# A minibinder against a winged helix-turn-helix domain

The target was a winged helix-turn-helix domain-containing protein from an Alphaproteobacteria bacterium.

Target sequence: MAEKLPILIADSQAVSRSAIESVLVYYERIQGVDVCTPEAAADSEIIAERCIALGADAAAFLGSRAQVHMVKPLRMGALLDRLVRMEKVEARRGGDDLLHFAGWILDVVHSTLRKEGDVQNEIRLTEKELSILRILYEHTDRSVSRDVLLDKVWGYVDGVETHTLETHIYRLRQKIEDDPAMPRILLTTEAGYQLNRGKPVC

Starting design, 71 residues: NDNIKVTKKNIKKAFKKLVKEVKKEAKKRKLSEDDKQTLISMVDYMLSHPLPDETYLKFIKEILKILRAGD

The two are predicted to dock like this:
Amino acid sequence: MAEKLPILIADSQAVSRSAIESVLVYYERIQGVDVCTPEAAADSEIIAERCIALGADAAAFLGSRAQVHMVKPLRMGALLDRLVRMEKVEARRGGDDLLHFAGWILDVVHSTLRKEGDVQNEIRLTEKELSILRILYEHTDRSVSRDVLLDKVWGYVDGVETHTLETHIYRLRQKIEDDPAMPRILLTTEAGYQLNRGKPVC
Amino acid sequence: NDNIKVTKKNIKKAFKKLVKEVKKEAKKRKLSEDDKQTLISMVDYMLSHPLPDETYLKFIKEILKILRAGD
Repeated sequence: MAEKLPILIADSQAVSRSAIESVLVYYERIQGVDVCTPEAAADSEIIAERCIALGADAAAFLGSRAQVHMVKPLRMGALLDRLVRMEKVEARRGGDDLLHFAGWILDVVHSTLRKEGDVQNEIRLTEKELSILRILYEHTDRSVSRDVLLDKVWGYVDGVETHTLETHIYRLRQKIEDDPAMPRILLTTEAGYQLNRGKPVC
Repeated sequence: NDNIKVTKKNIKKAFKKLVKEVKKEAKKRKLSEDDKQTLISMVDYMLSHPLPDETYLKFIKEILKILRAGD
């Protein structure tokens, strides 16, 4: 039975590292987090999926050795949200954070897609792409109108002329459809868009 | 209970003082603008989240201690 590996936060600035450590003390739900230099993170045996590079220096030094890169100026709420998401994935599999549709697995915490049974290939999603899929997933068997998606994802008011949604739908289809020109998962309907989740198991 | 008072005002004053000290120490240490704003963001985050009042004061003291220690 494997011990839970720590999450590394790599930051080149000593004052920033100390401040992050001090904030984390006040959040008891965030355990097993080590704040270190990029050099120490590179020398560790911690896997890339549990390593966060903060700022350009750490990102440049670590590259793919840290799967998560966060830019400065750092929003502390964004860092804490990422840590909570990483913790939830480690503690729970197949919970509310993994959404299954049409042979895909959407990891809400890491904003990734992978095919069921394929542990090697993950596709990263943008924040907008994730939001679209989540909204459509929650409306099983129903279309979600263009205006509702524009409002919920971008905050656009009715009647705004934009192609933003259609561009994102196009990009999503490139990621999830066998043939994007003939979509079978992310459908256009008369009333809007619909996610075909596949046949029910029960 | 009419005595909703000074406690929140005192905390806001302490945070303003902390932000001034962060800017002072950032200049002294020649921190980049991004690193300075990162420290300020941490301070602002703590103020905006519901913690007991004495916890805020404790946090302020600790950050000031870290900034002044230099290490």

The binder lay with its second helix across two parts of the target, the stretch from Q13 to Y27 and the segment from K72 to L80. Binder S41 hydrogen-bonded to the backbone of target L74 and M76, while binder Y45 rested on target Y27, M76, G77 and L80. Helix 3 lined the target helix from S18 to Y26.

Binding was never measured, and every structure and effect described here came from a prediction model. Each mutant carried one swap and was compared with the working design, the best one up to that point.

## The middle of helix 2

M42->A shortened a binder side chain that lay against target A19, I20 and M76. The predicted outcome for engagement of the target was a large improvement, and the mutant became the working design. The alanine only grazed target A19, V23 and M76, but binder D35, T38 and L39 gained contacts with target V15, S16 and A19, respectively. A few contacts went, including the salt bridge from binder D35 to target K72. Methionine had probably propped helix 2 away from the target, and a methyl group let it settle.

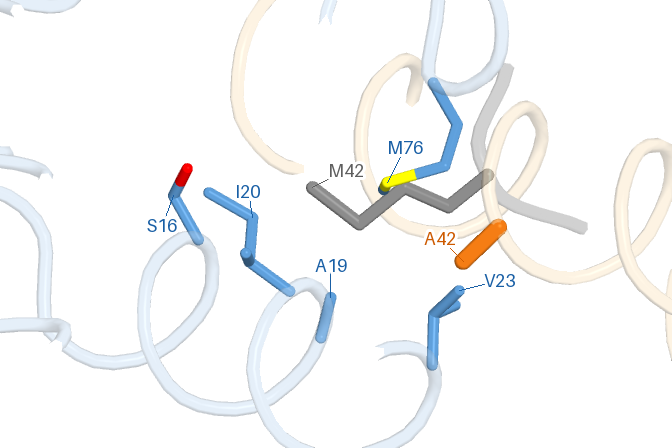
M42->A beside target S16, A19, I20, V23 and M76, with the old side chain gray, the new one orange and target residues blue. Throughout, dashed lines are the polar contacts of just the one model drawn; only those that persist from model to model count as bonds in the text.

## The face of helix 3

T55->S removed a methyl group from a binder residue that leaned on target Y26. Calculations indicated that the swap disfavored complex formation. Serine held no steady contact, the binder shifted, and its M46 also left Y26. The threonine methyl may have supplied a small nonpolar surface for the aromatic ring.

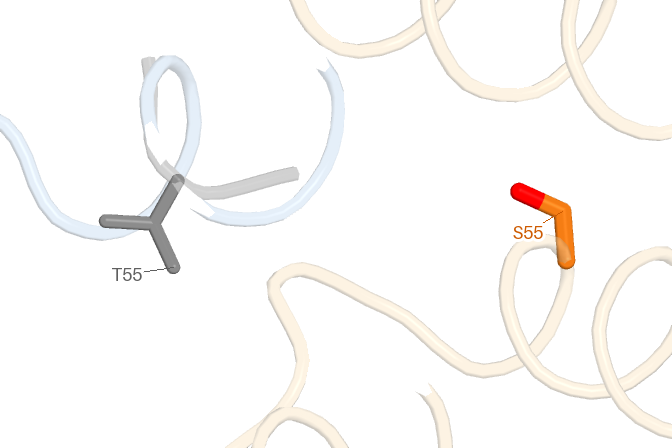
T55->S, with the old binder overlaid on the new pose and no target residue near enough to draw.

F59->W enlarged the binder ring that sat against target S22 and Y26. In silico, affinity fell sharply. Tryptophan touched target V25 instead, and in the shifted pose binder L39, T55 and I66 lost contacts. The double ring was probably too large for the space that phenylalanine filled.

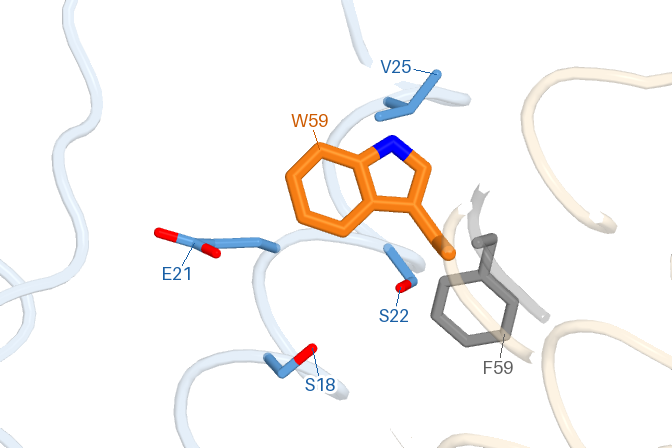
F59->W near target S18, E21, S22 and V25, with the old binder overlaid on the new pose.

E62->K reversed the charge of a binder residue that just brushed target S22. The computed verdict was detrimental. Lysine found no stable partner, and the binder moved, taking its T55 off target Y26 and its F59 off S22. The glutamate's faint contact did little to explain this.

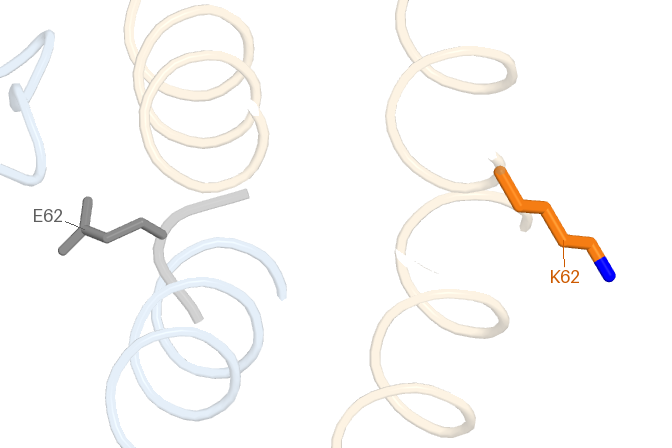
E62->K, with the old binder superposed on the new pose and no target residue in drawing range.

K58->R kept the positive charge at a binder position that skimmed target Y26. Modelled target binding was diminished. Arginine made no lasting contact and the binder adopted a different pose, for reasons the contacts left unclear.

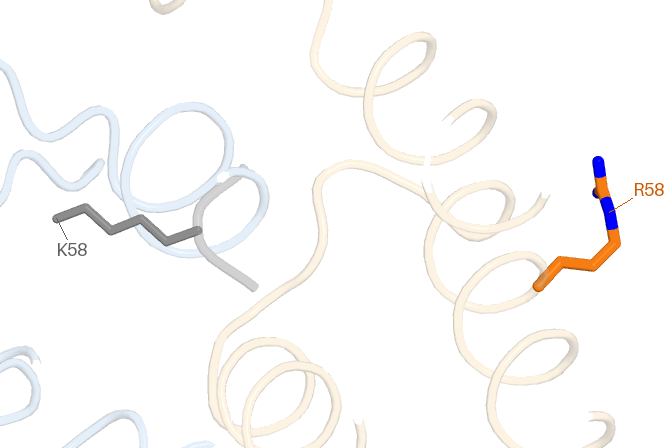
K58->R, with the old binder overlaid on the new pose and no target residue close enough to show.

## Helix 2 and the loop after it

L39->Y put an aromatic ring where the binder's leucine nestled against target V15 and A19. Following the swap, the binder was predicted to bind far more weakly. The model could not place it with confidence. This nonpolar patch seemed to need leucine's particular shape, leaving little room for a rigid ring with a polar tip.

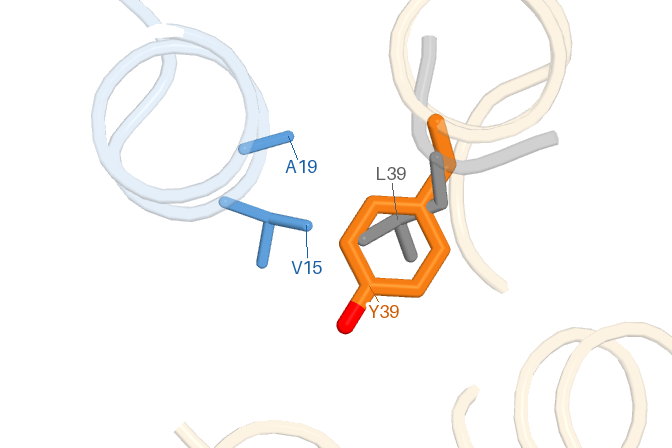
L39->Y beside target V15 and A19, with the mutant overlaid on the earlier design's pose.

L51->Y changed a binder loop residue that lightly touched target Y26. The predicted outcome for engagement was a loss. Tyrosine made no more of Y26 than leucine had, and the pose shifted. Binder D35 regained its salt bridge to target K72, but the contacts with target V15, S16 and A19 that had come with M42->A disappeared. Those contacts appeared to matter more than the salt bridge.

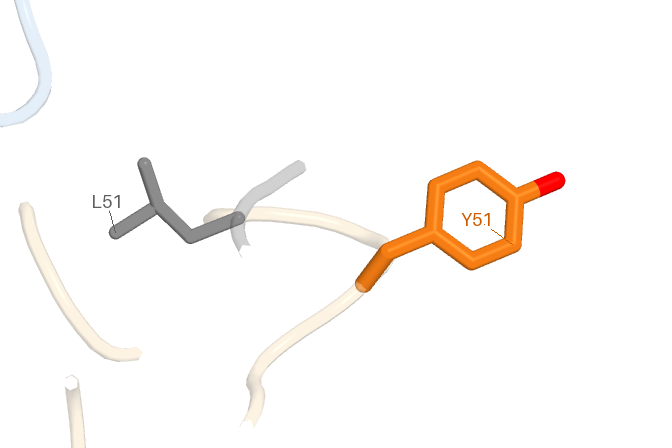
L51->Y, with the old binder superposed on the new pose and no target residue near enough to draw.

L39->I kept the size and nonpolar character of the binder residue on target V15 and A19 but moved its branch point. By calculation, this disfavored the complex. Isoleucine retained V15 and lost A19, in a different pose. Together with the tyrosine mutant, this suggested that shape mattered here as well as hydrophobicity, since isoleucine carries its bulk nearer the backbone.

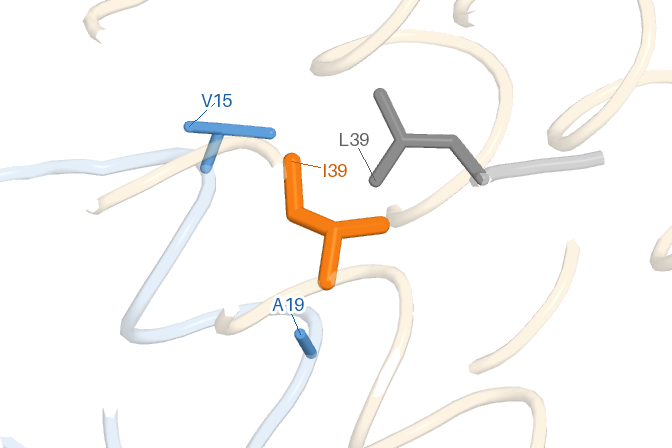
L39->I beside target V15 and A19, with the old binder overlaid on the new pose.

D34->P placed proline near the start of binder helix 2, where aspartate lay against target K72. In silico, the swap lowered affinity greatly. Proline touched both K72 and P73, yet the binder shifted and its D35, T38 and L39 came away from target V15, S16 and A19. The rigid ring, or the missing negative charge beside K72, may have changed how the helix seated.

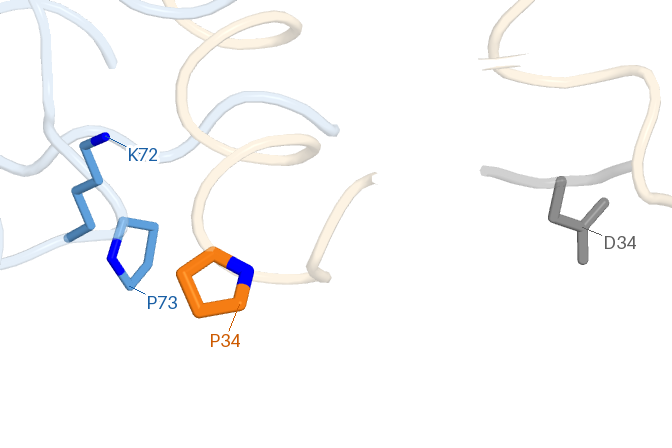
D34->P next to target K72 and P73, with the old binder overlaid on the new pose.

## Along helix 3

I66->L rearranged the branching of a binder side chain that rested on target S18. The modelled verdict was unfavorable. Leucine kept no steady contact, and as the pose moved, binder L39 lost target A19 and binder Y45 lost target G77. Isoleucine's branch close to the backbone probably suited the surface at S18 better.

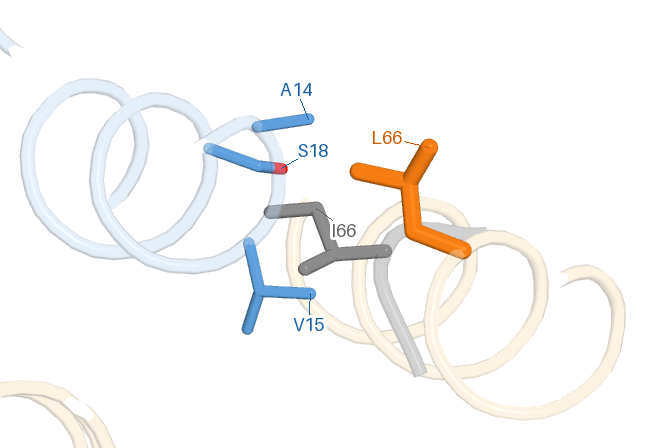
I66->L near target A14, V15 and S18, with the old binder superposed on the new pose.

K58->D replaced the binder lysine at the edge of target Y26 with a short acidic residue. Predicted binding was reduced. Aspartate had no consistent target contact, and the pose shifted. Since arginine had also fared worse than lysine, charge alone could not account for this position.

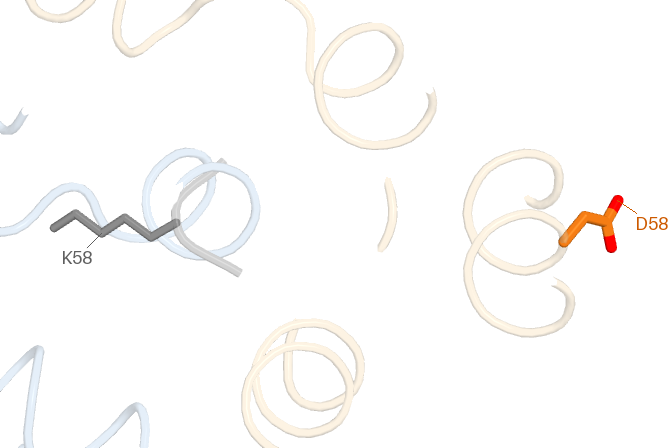
K58->D, with the old binder overlaid on the new pose and no target residue in drawing range.

## Helix 2 opposite target S16

T38->A trimmed a binder residue that sat on target S16. After this swap the binder was expected to bind more strongly, and the mutant became the working design, now carrying both alanines. A38 touched target L74 as well as S16. Two hydrogen bonds appeared, from binder S32 to target Q13 and from binder D35 to the backbone of target S16. As at position 42, less bulk likely allowed a closer approach, bringing nearby polar groups within reach.

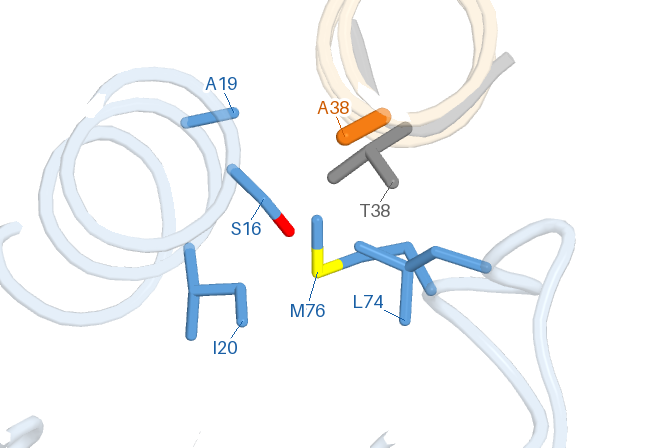
T38->A among target S16, A19, I20, L74 and M76.

D35->N removed the charge from a binder residue that touched target Q13 and V15 and hydrogen-bonded to the S16 backbone. The predicted outcome for engagement was essentially no change, and the swap was not carried forward. Asparagine kept all three interactions, suggesting that the position needed a hydrogen-bonding group more than a charge.

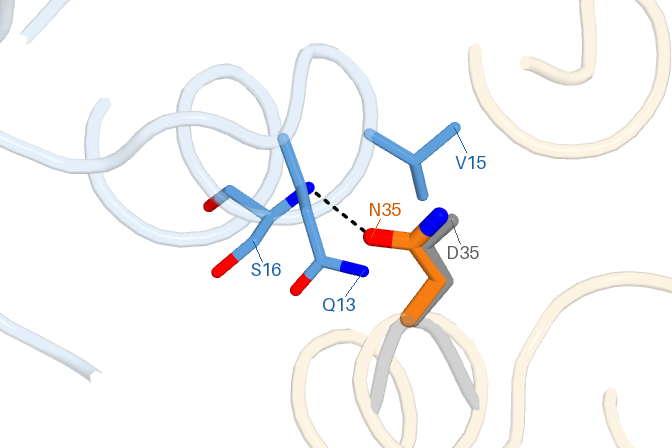
D35->N beside target Q13, V15 and S16, with the old binder overlaid on the new pose.

## The middle of helix 3

F59->W was next made in the two-alanine design, where the binder's phenylalanine still met target S22 and Y26. Calculations indicated that it strongly disfavored complex formation. This time tryptophan held no steady contact, the pose shifted, and binder M46 lost target Y26. The larger ring appeared to fit poorly in both backgrounds.

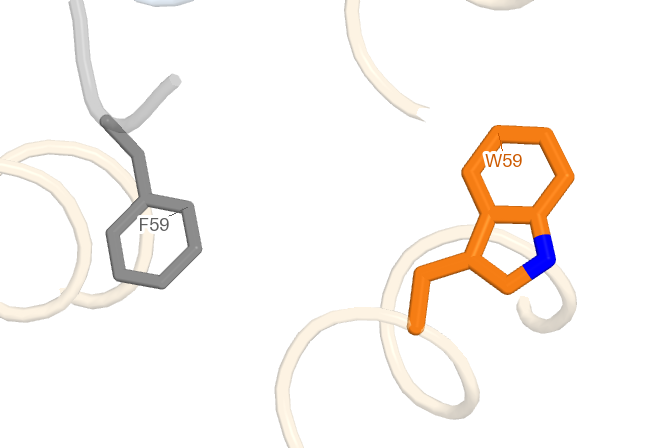
F59->W, with the old binder superposed on the new pose and no target residue close enough to show.

I60->Y altered a binder residue with no regular target contact. In silico, affinity dropped steeply. Tyrosine did not engage the target either, but the binder shifted and lost the hydrogen bonds to target Q13 and S16. The effect was presumably indirect, perhaps through disturbed packing between the binder's own helices.

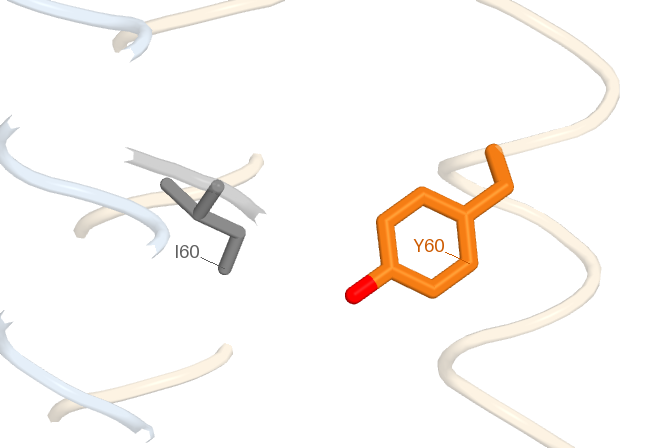
I60->Y, with the old binder overlaid on the new pose and no target residue near enough to draw.

## What the target wants

The best design was M42->A + T38->A. It was predicted to bind far better than the starting design, with a confidently modelled interface.

Final sequence: NDNIKVTKKNIKKAFKKLVKEVKKEAKKRKLSEDDKQALISAVDYMLSHPLPDETYLKFIKEILKILRAGD

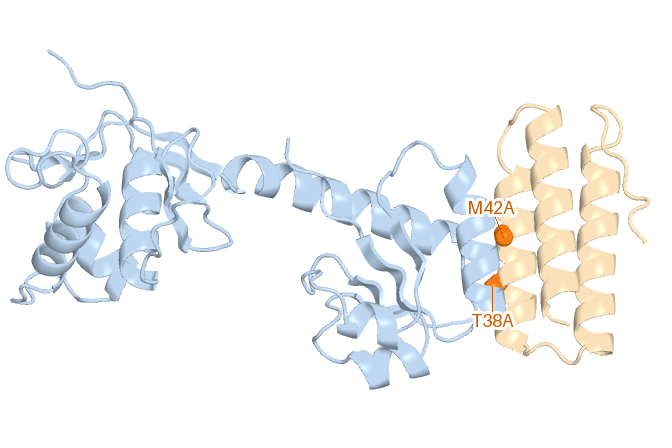
The final complex, with the target pale blue, the binder pale orange and the side chains changed from the start as orange spheres.

The predictions favored a helix 2 lying close to the target, with alanine at binder positions 38 and 42 facing target S16, L74 and A19, and leucine at 39 spanning target V15 and A19. Binder S32 and D35 supplied hydrogen bonds to target Q13 and S16, and asparagine served about equally at 35. Binder S41 bonded to the backbone of target L74 and M76, Y45 covered target V23, M76, G77 and L80, and M46 met target V23 and Y26, although these three positions were never varied.

On helix 3, the model preferred threonine at 55 against target Y26, phenylalanine at 59 against target S22 and Y26, and isoleucine at 66 against target S18. It argued most strongly against methionine at binder position 42, larger aromatics at 39, 59 and 60, and proline at 34. It also favored leaving the binder's peripheral L51, K58 and E62 alone, since every swap tried there moved the pose and weakened predicted binding.